# Nanobody variants against a Halopelagius output domain

The surface covered by the starting nanobody was a short helix and the neighbouring β-strand of a halobacterial output domain-containing protein from Halopelagius. Together they presented a hydrophobic patch with charged residues around its rim.

Target sequence: MGNGVAVNESNDHAMVEFDPGDPESIVAGIVDAVSAVAEIDPVEMEPLYRTVDPDALSGVLRPPNAGRPRQGDIRVSFEMLGLEVTVWSYGRVHVSE

Starting nanobody: ELQLVESGGGLVQAGGSLTVSCAASGFTVSESAVGWSRQAPGKERELVAMILPGDVKLYADTVEGRFTISRDNAKNTLYLQMNSLKPEDTAMYYCVAYVPYRTPYYYSDSWYWGQGTQVTVSG

Computed backbone of the complex, before any changes:
Amino acid sequence: MGNGVAVNESNDHAMVEFDPGDPESIVAGIVDAVSAVAEIDPVEMEPLYRTVDPDALSGVLRPPNAGRPRQGDIRVSFEMLGLEVTVWSYGRVHVSE
Amino acid sequence: ELQLVESGGGLVQAGGSLTVSCAASGFTVSESAVGWSRQAPGKERELVAMILPGDVKLYADTVEGRFTISRDNAKNTLYLQMNSLKPEDTAMYYCVAYVPYRTPYYYSDSWYWGQGTQVTVSG
Repeated sequence: MGNGVAVNESNDHAMVEFDPGDPESIVAGIVDAVSAVAEIDPVEMEPLYRTVDPDALSGVLRPPNAGRPRQGDIRVSFEMLGLEVTVWSYGRVHVSE
Repeated sequence: ELQLVESGGGLVQAGGSLTVSCAASGFTVSESAVGWSRQAPGKERELVAMILPGDVKLYADTVEGRFTISRDNAKNTLYLQMNSLKPEDTAMYYCVAYVPYRTPYYYSDSWYWGQGTQVTVSG
């Protein structure tokens, strides 16, 4: 089942939850949240790699390899299409104007 | 060969500031995910901050707003500016690099670690 996108009444914020153990879920979550606020069809959006290396992002956000659990949560912030994107390692994307 | 050499650690009073640096060789910091991990006595290592290609930065929630990661691409060096230091920030700070897809399989050997620099916050 795909990620749900929650937007506020003015469409200037969006929140998407994703599975941090699945690299495709991270990318889809970012795209879905940005698409909702920017009001651009994901097919029409520039690729995420123009903004952030999705392999590096996925690798850093995923829990460590076996026997090495990450202590604490981390967040990453960047700008895409003039929007502020924040991604948390526990599986949340927030996008705001 | 990959090398990460940290410096700048020391003793600082609570509320103070300190900058640690990491000189990298064997790869280009602007093209890799590089950053800082720390280990306090008796604790597991925790990721503190990373900077990704394209200057995308991430921080542990415990240091957000107090620490700033940066890099100087001409010197192939990264920095961690630590402000409003607390005794809980006392740890060995390691420079780290994450290099995805360097091997046919993804293993912990995709993470490269320096020797560390000690930061001690008193008071």

All structures and binding changes described here were computed, and none was measured at the bench. Numbering runs sequentially along each chain and follows no antibody scheme.

CDR2 made most of the initial interface. Binder L52 lay against target A56 and L57, binder V56 against target V52 and F78, and binder L58 against target V60, I74 and V76. The backbone of binder K57 and Y59 paired with that of target S77 and R75. Each round edited the incumbent, the best design up to that point, and was judged against it.

## Round 1: L52Q+Y98R

With L52Q+Y98R applied, contact with the target was predicted to weaken. Binder L52 had covered target A56 and L57, while Y98 in CDR3 had rested on target G59 and V60. The variant could not be placed reliably. Two polar replacements probably suited this nonpolar helix face poorly, though their effects could not be separated.

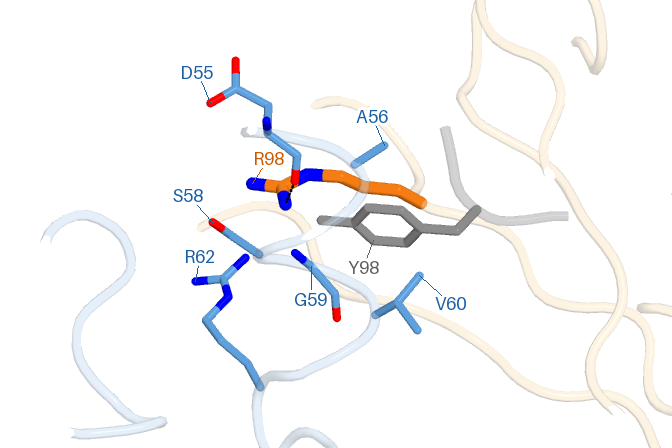
Y98R near target G59, V60 and R62, with the old side chain gray, the new one orange and target residues blue. Throughout, dashed lines are the polar contacts of just the one model drawn; the text counts only contacts that most of the models share.

## Round 2: M50F+L58V

The M50F+L58V variant showed essentially unchanged predicted binding. In CDR2, F50 met target V60 as methionine had, while the shorter V58 kept target I74 and V76 but no longer reached V60. Binder Y98 gained a hydrogen bond to target R62. These changes may have offset one another, and neither edit was kept.

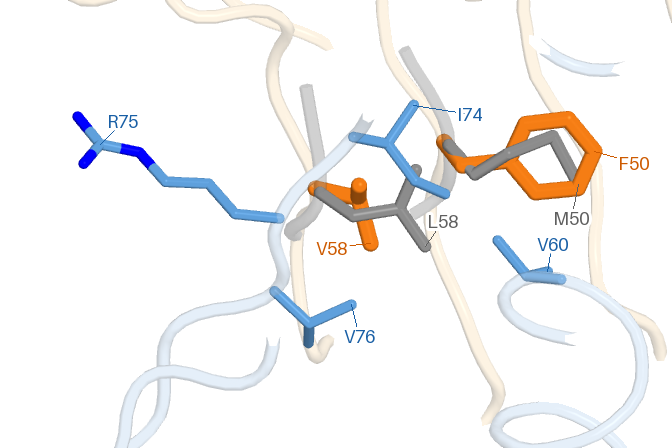
M50F and L58V beside target V60, I74 and V76.

## Round 3: A33G+V56L+Y106H

Once A33G+V56L+Y106H was in the sequence, computed affinity was lower. Binder A33 in CDR1 had only grazed the helix, and Y106 in CDR3 had no consistent partner, whereas V56 had sat on target V52 and F78. Leucine may have crowded that spot, but three edits and no dependable pose left the cause open.

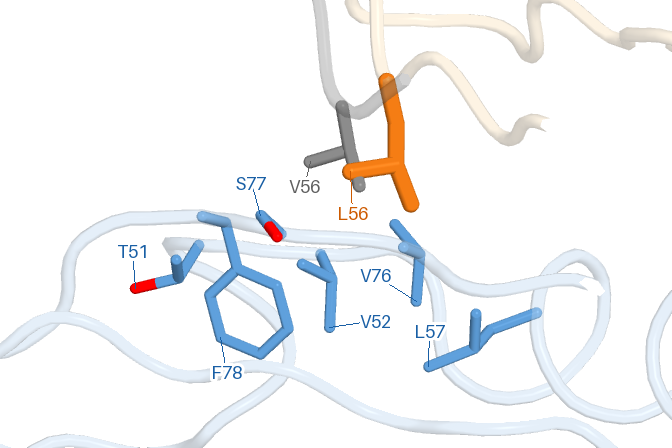
V56L among target V52, L57 and F78.

## Round 4: V56T

The V56T mutant looked like a wash in the prediction. Threonine retained target V52 but gave up the contact with F78. It has valine's branched shape with a hydroxyl replacing one methyl, so the position apparently tolerated some polarity. Valine stayed.

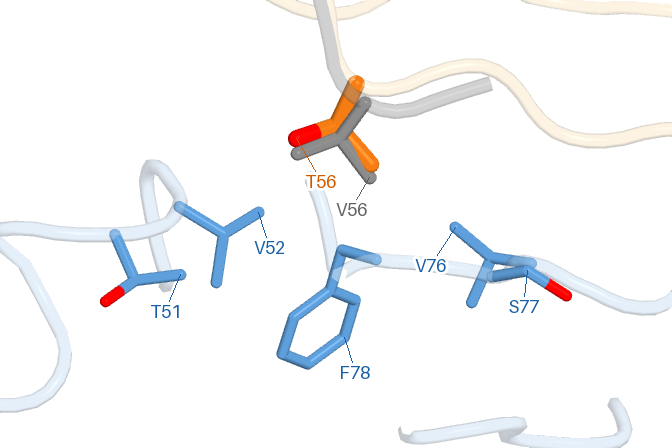
V56T next to target V52 and F78.

## Round 5: Y59M+Y98K

According to the prediction, Y59M+Y98K bound worse than the incumbent. No reliable arrangement emerged. Binder Y59 had bonded to target R75 through its backbone, which methionine could also supply. Suspicion therefore fell on removing the Y98 ring from target G59 and V60, although that edit was not tested alone.

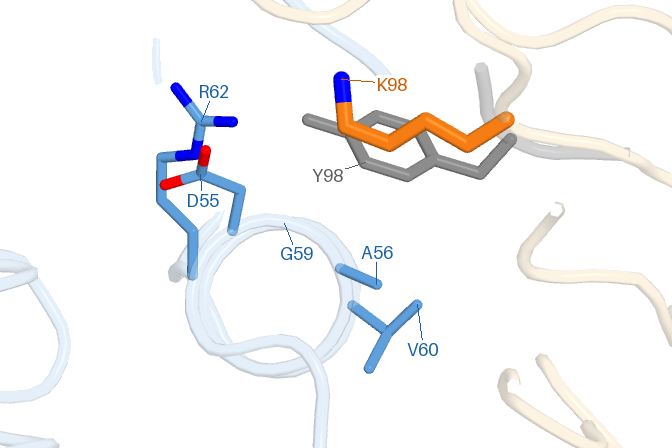
Y98K near target G59, V60 and R62.

## Round 6: W111R

Assessed for binding, W111R was modelled as holding the target less strongly than the incumbent. This CDR3 tryptophan had merely brushed target G59 and V60, and the variant's placement was uncertain, so the contacts explained little. The ring may have supported the loop, or arginine may have been unwelcome near target R62.

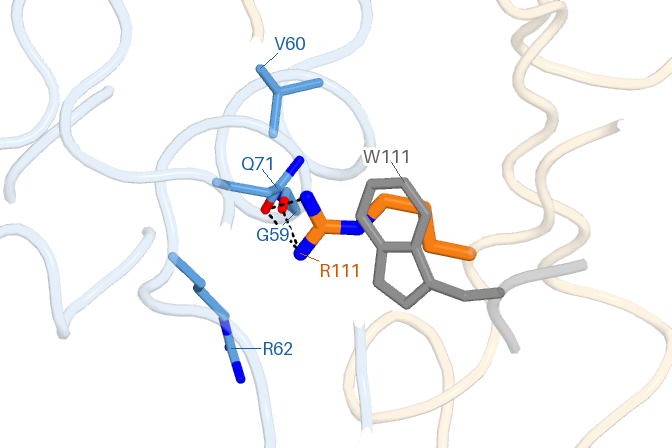
W111R with target G59, V60, R62 and Q71.

## Round 7: L52I+L58K+S108R

Applying L52I+L58K+S108R was expected to weaken binding sharply. Both CDR2 leucines had lain on the hydrophobic patch, while S108 in CDR3 had made no lasting contact. The variant found no settled pose. Burying a lysine near target I74 and V76 could have been costly, as could altered branching at binder position 52.

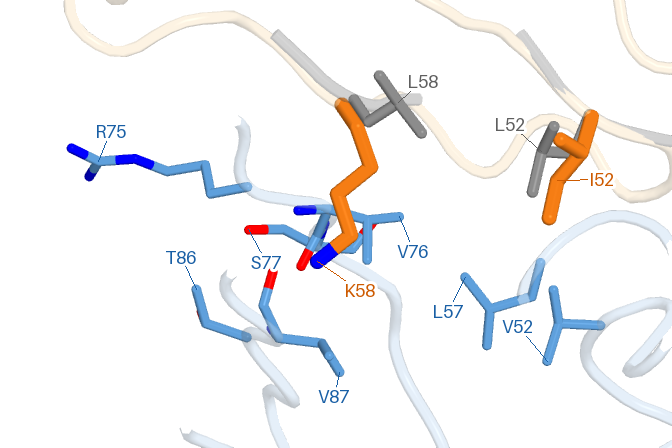
L58K and L52I laid onto the incumbent's pose, near target L57, R75 and V76.

## Round 8: V56N+L58Y

The V56N+L58Y variant showed poorer predicted binding. Binder V56 and L58 had both met nonpolar side chains, including target F78 and V76 on the strand, and their replacements could not be located with confidence. Asparagine may have been too polar, tyrosine too bulky, or both.

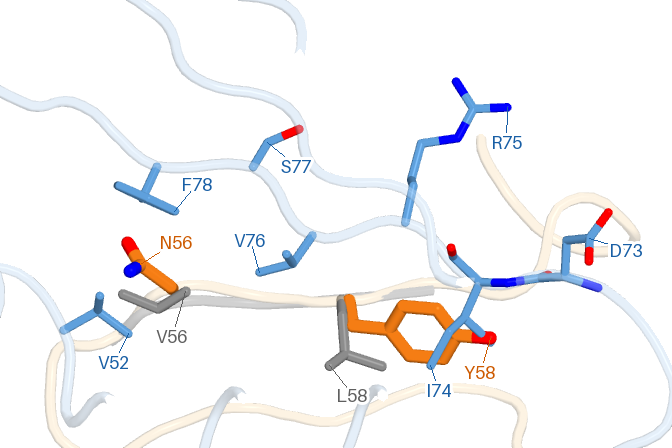
V56N and L58Y superimposed on the incumbent's pose, beside target V52, I74, V76 and F78.

## Round 9: L52T

With L52T in the sequence, predicted affinity fell. Leucine had covered target A56 and L57, and the threonine variant had no well-defined position on the target. This single edit tied the loss to binder position 52, where a shorter, more polar side chain presumably covered the helix less well.

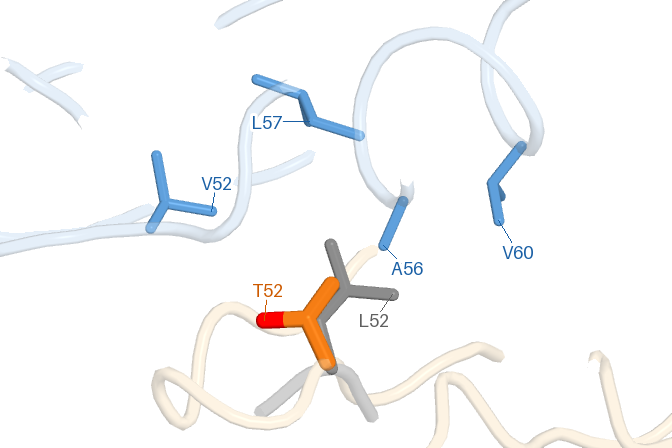
L52T laid onto the incumbent's pose, facing target A56, L57 and V60.

## Round 10: L58I+Y101K+W111I

The L58I+Y101K+W111I mutant looked like a step backward in the calculation. Binder L58 had spanned helix and strand, W111 had skimmed the helix, and Y101 in CDR3 had no regular partner. Both isoleucines preserved hydrophobicity, so shape or the added charge may have mattered, but there was no trustworthy complex to inspect.

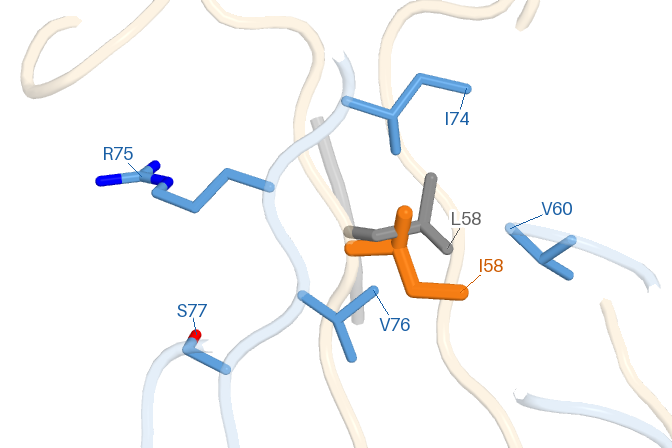
L58I beside target V60, I74 and V76.

## Round 11: L52R

The prediction had L52R binding worse than the incumbent. Leucine's fit against target A56 and L57 gave way to an unresolved pose. Target D53 offered an opposite charge nearby, yet arginine failed as threonine had, suggesting that the site preferred a nonpolar partner.

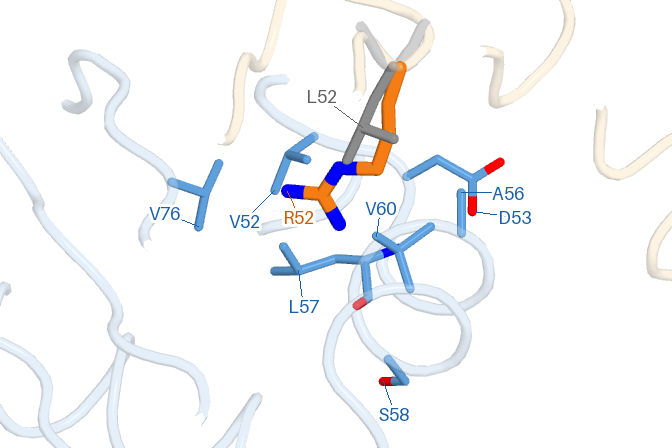
L52R overlaid on the incumbent's pose, near target D53, A56 and L57.

## Round 12: L58A

When its binding was computed, L58A held the target far more strongly than the incumbent. Leucine had touched target V60, I74 and V76, whereas alanine touched only V76, so added contact could not explain the gain. Leucine's branched bulk may have kept CDR2 from seating comfortably against the strand. L58A was carried forward.

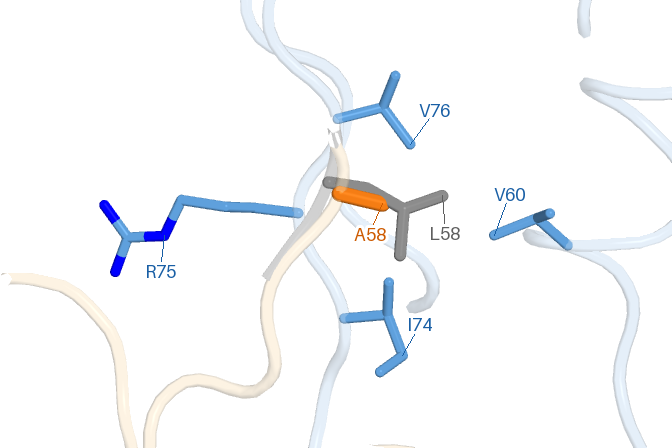
L58A with target V60, I74, R75 and V76.

## Round 13: V56P

With V56P applied, binding was expected to persist about unchanged. Proline covered target V52 and F78 as valine had, and binder P100 gained contact with target D55. Together with the threonine result, this suggested that a compact side chain of roughly valine's size sufficed. The edit was not retained.

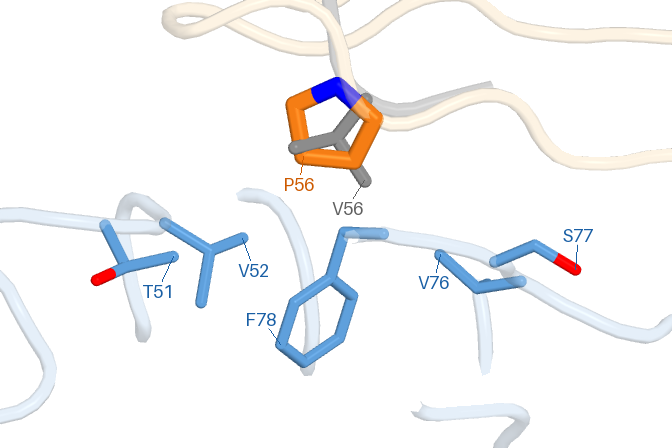
V56P beside target V52 and F78.

## Round 14: A58Y+W111F

The A58Y+W111F variant showed much poorer modelled binding. Binder A58 had sat on target V76, with W111 just reaching target G59, and the variant had no credible placement. A large ring at position 58 plausibly crowded the strand, though the smaller aromatic at 111 may have contributed.

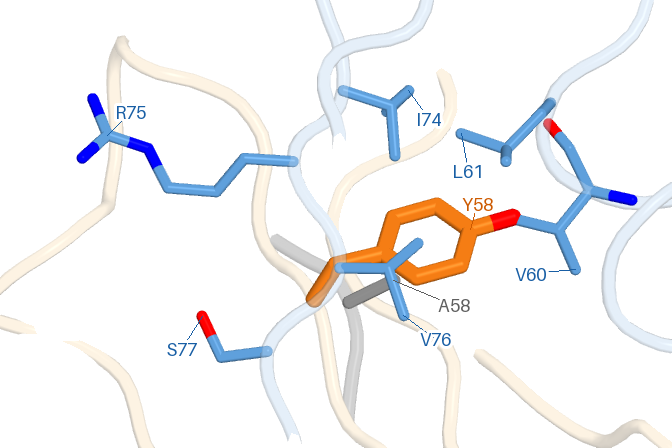
A58Y laid onto the incumbent's pose, among target V60, I74 and V76.

## Round 15: S32V+D109E

Once S32V+D109E was in place, predicted affinity was higher. Position 32 in CDR1 made no stable contact before or after. In CDR3, D109 had also lacked a partner, but E109 formed a salt bridge with target R62, and binder P100 settled against target D55. Glutamate's extra methylene probably supplied the reach, although an indirect effect of V32 remained possible. Both edits joined the incumbent.

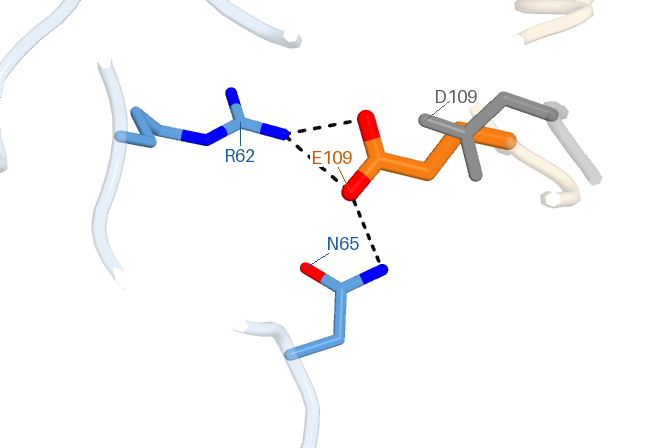
D109E near target R62 and N65.

## Round 16: V56S+P100M

As modelled, the V56S+P100M mutant looked like a setback. Serine only skimmed target V52 and F78, which valine had covered, while M100 in CDR3 kept target D55 and added A56. The loss of hydrophobic contact at binder position 56 seemed to outweigh anything methionine offered.

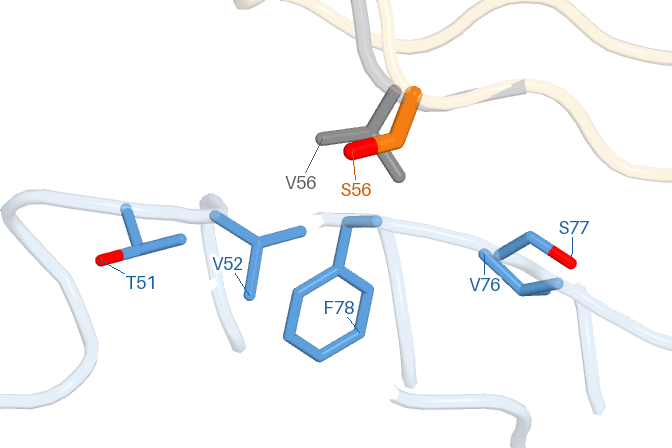
V56S with target V52, V76, S77 and F78.

## Round 17: G54L+A58Q+P100V

By the prediction, G54L+A58Q+P100V bound better than the incumbent. In CDR2, L54 reached target R50 and T51, where glycine had made no regular contact, and Q58 met target I74 as well as V76. Binder V100 touched target D55 more lightly than proline had.

The nanobody also shifted. Framework S37 met target P69 and hydrogen-bonded to its backbone, and framework R45 bonded to the backbone of target N65. Binder E46 left target Q71, and binder K57 and Y59 lost their pairing with the strand. Position 58 evidently did not have to be tiny, perhaps because glutamine is flexible and the new pose gave it room. No edit could be credited alone, and all three were carried forward.

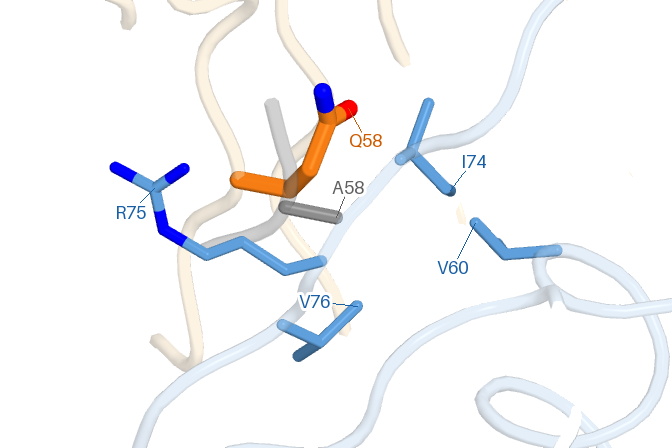
A58Q beside target V60, I74 and V76.

## Round 18: L52K+E109W+W111M

Evaluated for binding, L52K+E109W+W111M was predicted to hold far less strongly than the incumbent. Binder L52 had covered the helix, E109 had paired with target R62, and W111 by now lay against target V60, R68 and P69. The variant had no convincing pose, and disturbing any of these contacts could have contributed.

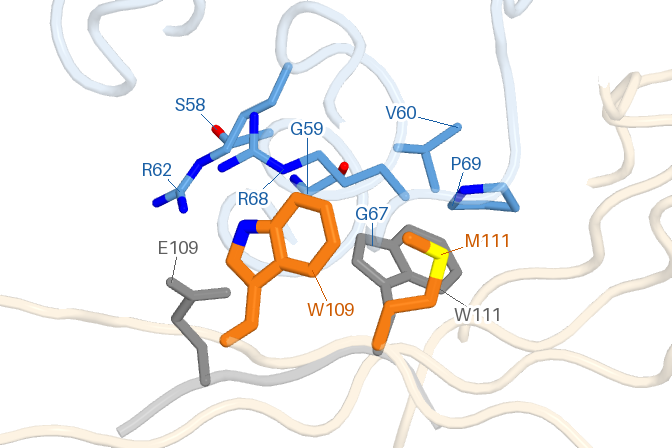
E109W and W111M superimposed on the incumbent's pose, near target V60, R62, R68 and P69.

## Round 19: V100N+R102P+W111Y

With V100N+R102P+W111Y applied, binding was predicted to weaken greatly. Binder V100 had only grazed target D55, but R102 had formed a salt bridge with it. Proline removed that charge and may have distorted CDR3, while tyrosine offered less surface than tryptophan to target V60, R68 and P69. With the pose undetermined, these explanations remained tentative.

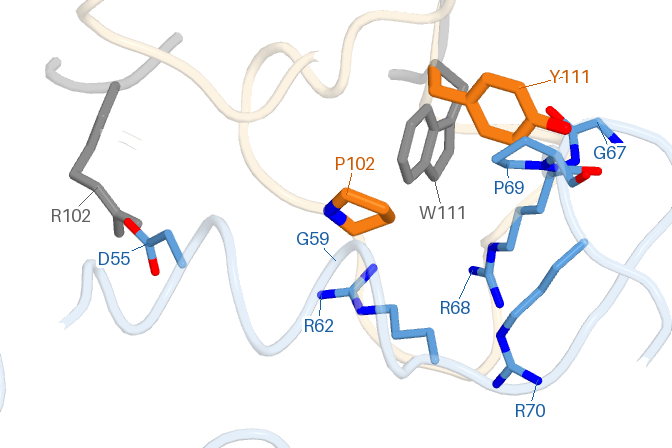
W111Y and R102P laid onto the incumbent's pose, near target D55, R68 and P69.

## The best design: S32V+G54L+L58Q+P100V+D109E

The round 17 variant ranked highest, with a confidently modelled interface and far better predicted binding than the start.

Final sequence: ELQLVESGGGLVQAGGSLTVSCAASGFTVSEVAVGWSRQAPGKERELVAMILPLDVKQYADTVEGRFTISRDNAKNTLYLQMNSLKPEDTAMYYCVAYVVYRTPYYYSESWYWGQGTQVTVSG

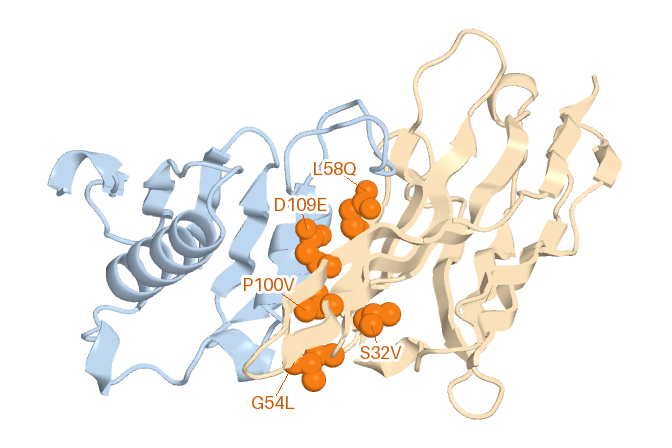
The final complex, with the target pale blue, the binder pale orange and side chains that differ from the start as orange spheres.

## What this target wants from a binder

The predictions favored a nonpolar CDR2 face on the target's helix and strand: leucine at binder position 52, a compact residue such as valine at 56, and M50 and P53 alongside. At 58, alanine was much better than leucine, and glutamine served in the combination that also placed binder L54 on target R50 and T51.

Around that core, the favored design set aromatic Y98 on target G59, and W111 against target V60, R68 and P69. Framework S37, R45, L47 and W113 engaged the target loop around P69, although no edit tested them. Complementary charges lined the rim, with binder E109 paired to target R62, binder R102 to target D55, and binder D61 and E64 to target R75.

The clearest things to avoid were polar or charged replacements at binder position 52 and arginine at 111. Combined edits also argued, less directly, against tyrosine or lysine at 58, serine or asparagine at 56, basic residues at 98, smaller side chains at 111, and removing the charges at 102 and 109.